The binder covers a patch of β-strands and neighboring loops on a peptidase C39 domain-containing protein from Flavobacteriales. The strands offer hydrophobic side chains bordered by polar and charged ones, and the loops add several aromatic rings.

Target sequence: MKIAVLEGDIKLIDKIKKDFENYEIKTDDADIGNGADLWITIIGIVSFVFLQGKKINENLDAWLEIGKKVNKLFKNKNKPMFIDKEAAISLAVNKISKKTKISNIDLIQESELIDKTMITKDFNINFNPYNYYILVFKVNHDEHFIFCIKSNGQIRLVDYFEGTEWNFNLDWENHNKRNDYYN

Starting binder, a 69-residue helical miniprotein: MIYMKKDTLYELYTYILSDIKKTGPGANLTREESLDYVRQIESNFGASEENKKLMEDLWLEVYDEVYLS

Every structure and outcome here is a computer prediction of how well the two proteins fit together, not a measurement. Each design is built on, and compared with, the best so far, called the template. Substitutions are always in the binder.

## Design 1

What does Ile2Phe do in the binder's N-terminal loop?

Prediction: Computed binding holds steady, and the starting binder remains the template. Ile2 rests against target Phe168, whereas Phe2 makes a backbone hydrogen bond with target Asn167. Binder Leu9 also reaches target Leu170, but the exchange brings no net benefit.

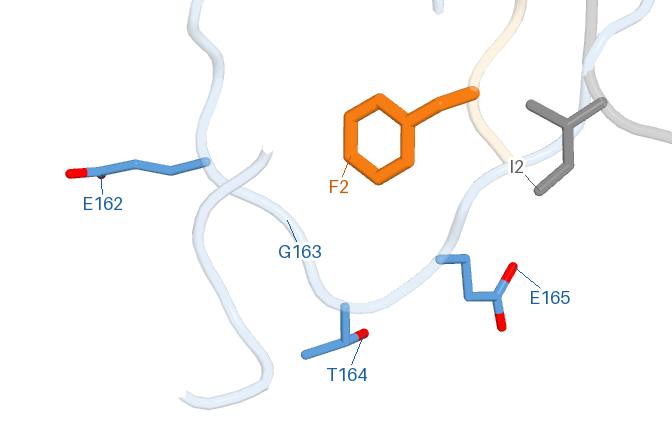
Ile2Phe near target Glu162 to Glu165, with the old binder overlaid on the new pose, the old side chain gray, the new one orange and target residues blue. These views use one predicted model apiece and draw its polar contacts as dashes; the discussion ignores those that don't recur across predictions.

## Design 2

How do Tyr3Ile in the N-terminal loop, Leu12Met in helix 1 and Ile41Lys in helix 2 fare together?

Prediction: Computed binding goes down. Position 3 only grazes the target either way. Met12 keeps target Ile134 and Cys148 but loses Val158, while Lys41 keeps target Ile134 but loses Leu113. Binder Gln40 also loses its hydrogen bond. A charge on this hydrophobic patch may be costly, though no single substitution can be blamed.

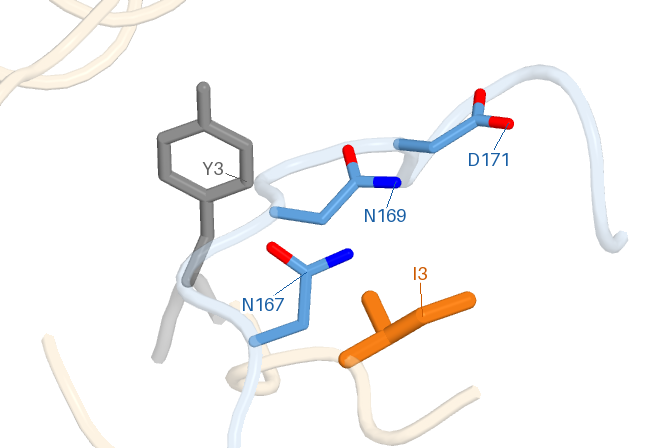
Tyr3Ile near target Asn167, Asn169 and Asp171, with the old binder overlaid on the new pose.

## Design 3

What follows from Thr8His and Ile16Trp in helix 1, with Leu54Met in helix 3?

Prediction: Computed binding drops sharply, and no reliable pose emerges. In the template, Thr8 hydrogen-bonds to target Asp159, Ile16 nestles among target Leu113, Tyr132 and Cys148, and Leu54 meets target Trp172. Tryptophan may be too bulky at 16, but its effect is not isolated.

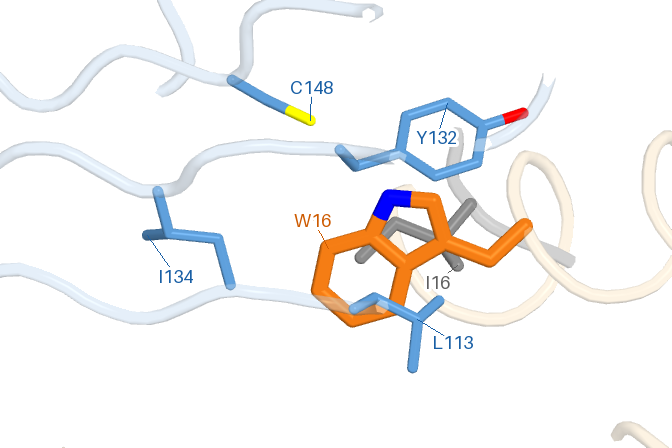
Ile16Trp with target Leu113, Tyr132, Ile134 and Cys148.

## Design 4

What happens when Glu11Gly removes a side chain from helix 1?

Prediction: Computed binding is about the same, so glutamate stays. Its contact with target Val158 disappears, while binder Pro25 and Leu54 pick up target Met118 and His175, respectively. The lost contact seems either minor or offset.

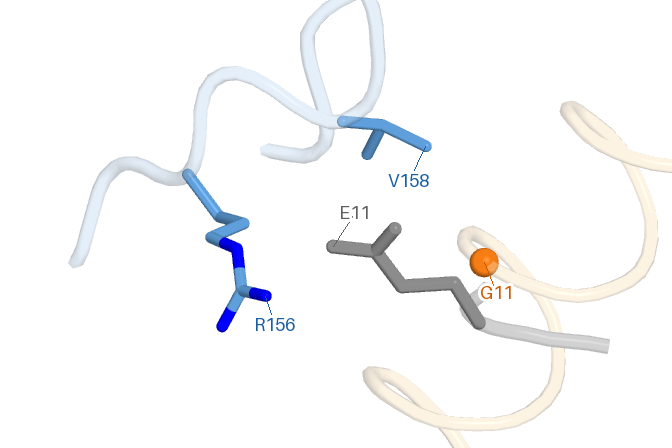
Glu11Gly beside target Arg156 and Val158.

## Design 5

How does helix 2 take Gln40Trp?

Prediction: Computed binding falls. Gln40 hydrogen-bonds to the backbone of target Ile114. Trp40 bonds to the backbone of target Glu112 instead and lies against Leu113, Ile114 and Lys116. The added contacts do not explain the decline, though a slim amide may suit this stretch of backbone better.

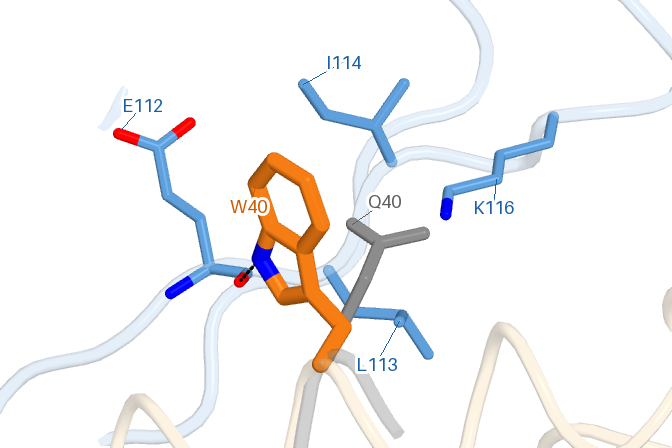
Gln40Trp with target Glu112, Leu113, Ile114 and Lys116.

## Design 6

What is the effect of Leu12Tyr in helix 1?

Prediction: Computed binding goes down steeply, and the binder cannot be placed with confidence. Leu12 sits against target Ile134, Cys148 and Val158. This nonpolar site probably lacks room for a tyrosine ring or a partner for its hydroxyl.

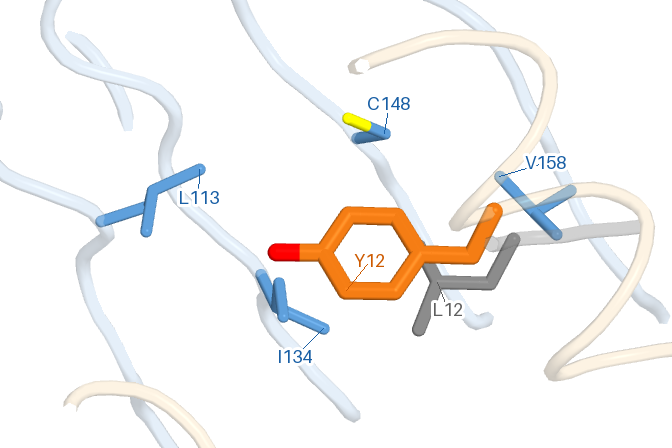
Leu12Tyr with target Leu113, Ile134, Cys148 and Val158.

## Design 7

What comes of lengthening an acidic side chain in helix 1 with Asp7Glu?

Prediction: Computed binding goes up, and this design becomes the template. Neither residue makes lasting contact with the target. However, binder Ile2 gains contacts with target Phe161 and Gly163 and a backbone hydrogen bond with Glu165. The effect looks indirect, perhaps reflecting glutamate's greater preference for helices.

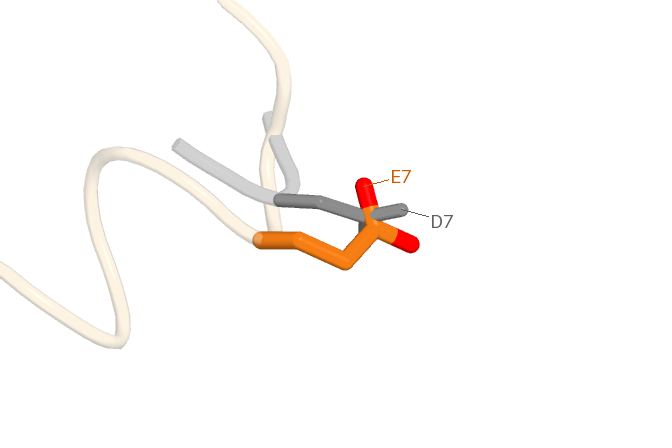
Asp7Glu, with no target residue close enough to draw.

## Design 8

What happens when Tyr37Phe takes a hydroxyl from helix 2?

Prediction: Computed binding hardly moves, and the template keeps tyrosine. Both rings lie against target Leu113 and Asp115, but phenylalanine cannot hydrogen-bond to Asp115, so that bond appears dispensable. The links from binder Ile2 to target Glu165 and from binder Lys5 to target Asp159 also go.

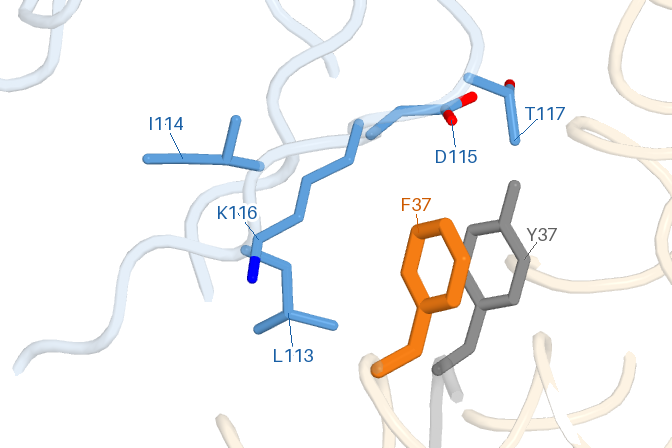
Tyr37Phe alongside target Leu113 to Thr117.

## Design 9

How does Ile2Phe fare on the template carrying Glu7?

Prediction: This time computed binding goes down. Ile2 touches target Phe161 and Gly163 and makes backbone hydrogen bonds with Glu165 and Asn167. Phe2 lies against target His144, Gly163, Glu165 and Trp166 without those bonds. Contacts alone do not settle the cause, but the effect evidently depends on the template.

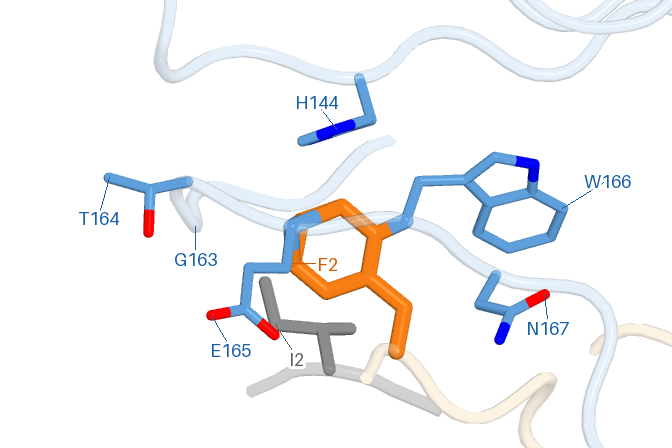
Ile2Phe near target His144, Gly163, Glu165 and Trp166, with the old binder overlaid on the new pose.

## Design 10

What results from Tyr3Asn in the N-terminal loop, Thr23Ser in helix 1 and Asn44Asp in helix 2?

Prediction: Computed binding rises, and all three join Glu7 in the template. Asn3 gives up tyrosine's hold on target Asn169 and His175 and only brushes that loop. Ser23 meets target Tyr130, where threonine merely skims Met118. Asp44 keeps the contact with target Ser111 and the bond to the Glu112 backbone, and adds a hydrogen bond to Ser111. A carboxylate is a good partner for a hydroxyl, but the credit belongs to the set.

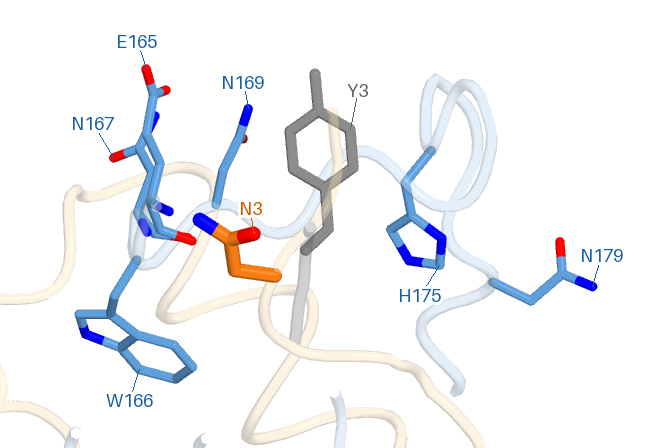
Tyr3Asn near target Asn167, Asn169 and His175.

## Design 11

What do Glu11His in helix 1 and Tyr37Ser and Asp44Pro in helix 2 do together?

Prediction: There is a large fall in computed binding. His11 loses the salt bridge to target Arg156, Ser37 loses target Asp115, and Pro44 trades hydrogen bonds with target Ser111 and Glu112 for a backbone bond to Gln109. Since position 11 tolerates glycine, the missing ring and a helix-straining proline are the likelier causes.

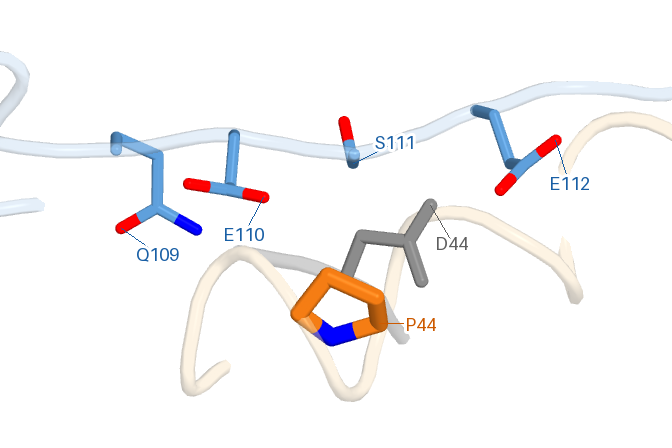
Asp44Pro beside target Gln109 to Glu112.

## Design 12

How do the loop substitutions Asn3Leu and Met4Phe combine with Asn51Gln in helix 3?

Prediction: Computed binding stays level, and none is kept. Leu3 gains target Phe161, Glu165 and Trp166. Phe4 retains target Ile146 and Phe168 but loses Trp166, Leu170 and a backbone bond to Trp172. Gln51 moves from target Leu170 to Phe168. Gains and losses may cancel.

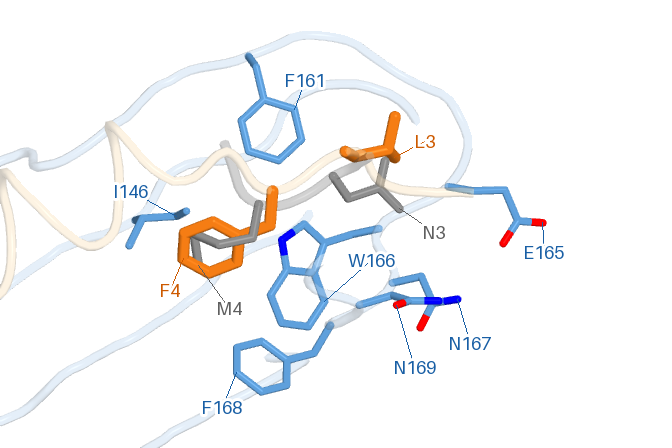
Met4Phe and Asn3Leu with target Ile146, Phe161, Trp166 and Phe168.

## Design 13

What does Asn3Leu do alone?

Prediction: Computed binding is essentially unchanged, so Asn3 stays. Like asparagine, leucine only skims target Asn167 and Asn169, suggesting that its closer packing in Design 12 depends on the accompanying substitutions.

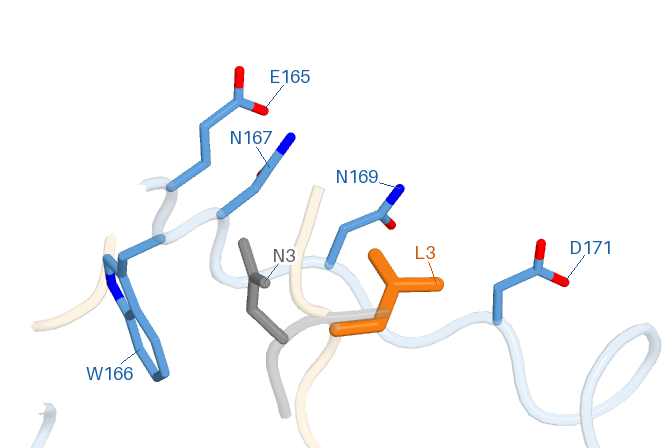
Asn3Leu near target Asn167 and Asn169.

## Design 14

What follows from Lys5Arg in the N-terminal loop, Tyr15Met in helix 1 and Phe45Ser in helix 2?

Prediction: Computed binding goes far down. Arg5 gains a salt bridge to target Asp159, but Met15 loses target Arg156 and keeps only Cys148. Ser45 leaves target Gln109, Glu110 and Ser111, retaining only Phe168. Losing two broad aromatic surfaces plausibly outweighs the new charge pair.

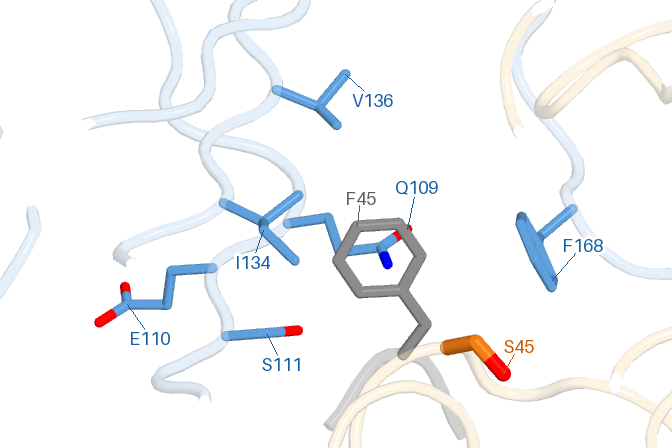
Phe45Ser with target Gln109, Glu110, Ser111 and Phe168.

## Design 15

What happens when Asp57Asn removes a charge from helix 3?

Prediction: No real change in computed binding follows, and the template stands. Neither side chain has a stable contact with the target, which probably explains the indifference.

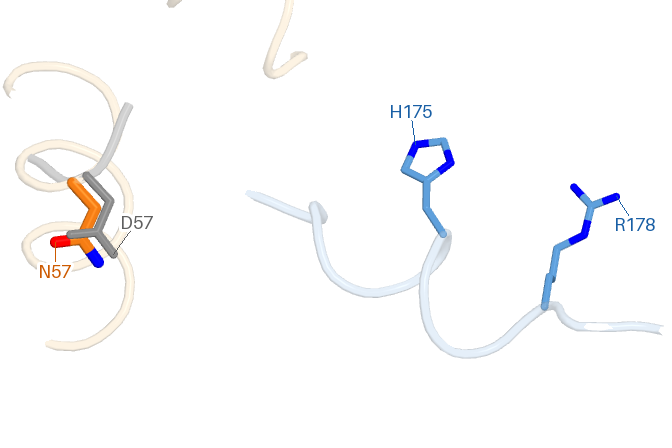
Asp57Asn with target His175 and Arg178.

## Design 16

How does the N-terminal loop respond to Ile2Arg?

Prediction: Computed binding stays about where it is, and arginine is not kept. In this template Ile2 has no lasting contact. Arg2 forms a salt bridge with target Asp159, touches Phe161 and makes backbone bonds with Glu165 and Asn167. These contacts leave the flat outcome unexplained.

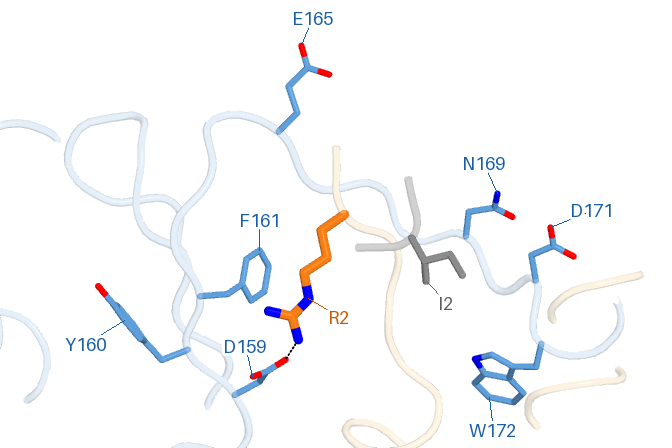
Ile2Arg with target Asp159, Phe161 and Glu165.

## Design 17

What comes of Ile41Glu in helix 2, Ala47Met in the following loop and Asn51Leu in helix 3?

Prediction: Computed binding plunges. Glu41 keeps target Leu113 and hydrogen-bonds to Ser111 but loses Ile134. Met47 loses alanine's faint touch on target Phe168, and Leu51 stays on target Leu170. Binder Met4 and Leu9 also lose packing. As in Design 2, a charge at 41 is a plausible but unisolated cause.

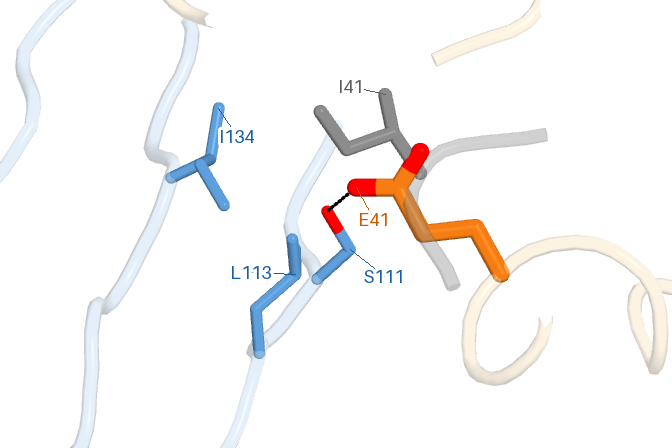
Ile41Glu with target Ser111, Leu113 and Ile134.

## What the target wants

The best is Design 10, carrying Tyr3Asn, Asp7Glu, Thr23Ser and Asn44Asp. Its computed binding is far above the starting binder's, and its interface is modelled with confidence.

Final sequence: MINMKKETLYELYTYILSDIKKSGPGANLTREESLDYVRQIESDFGASEENKKLMEDLWLEVYDEVYLS

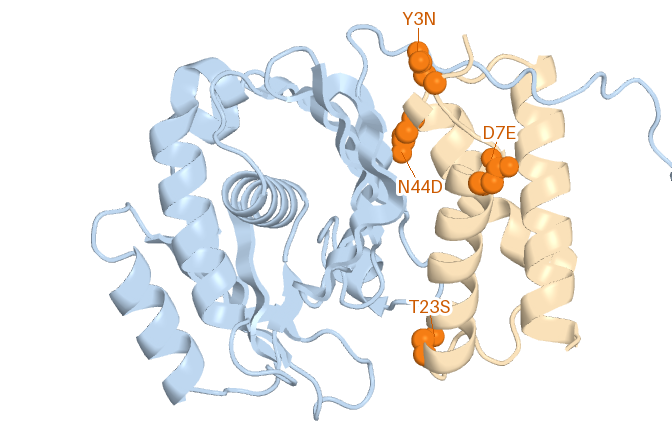
The final complex, with the target pale blue, the binder pale orange and side chains that differ from the start as orange spheres.

The predictions favor aliphatic side chains at binder positions 12, 16 and 41, together covering target Leu113, Tyr132, Ile134, Cys148 and Val158, flanked by aromatic rings at binder positions 15, 37 and 45. Much of this evidence comes from combined substitutions. Binder Met4, Leu9 and helix 3 cover the target loop bearing Phe168, Leu170 and Trp172.

Around this core, the favored design pairs binder Thr8 with target Asp159, Asp19 with target Tyr132 and Lys150, Asp36 with target Lys116, Gln40 with the target backbone and Asp44 with target Ser111. Binder Glu7 is favored despite having no steady contact.

The predictions argue against large aromatics at binder positions 12 and 40 and, less certainly, against bulk at 16, charge at 41, proline at 44 and loss of the flanking rings. Extra contacts from positions 2 and 3 do not reliably raise computed binding.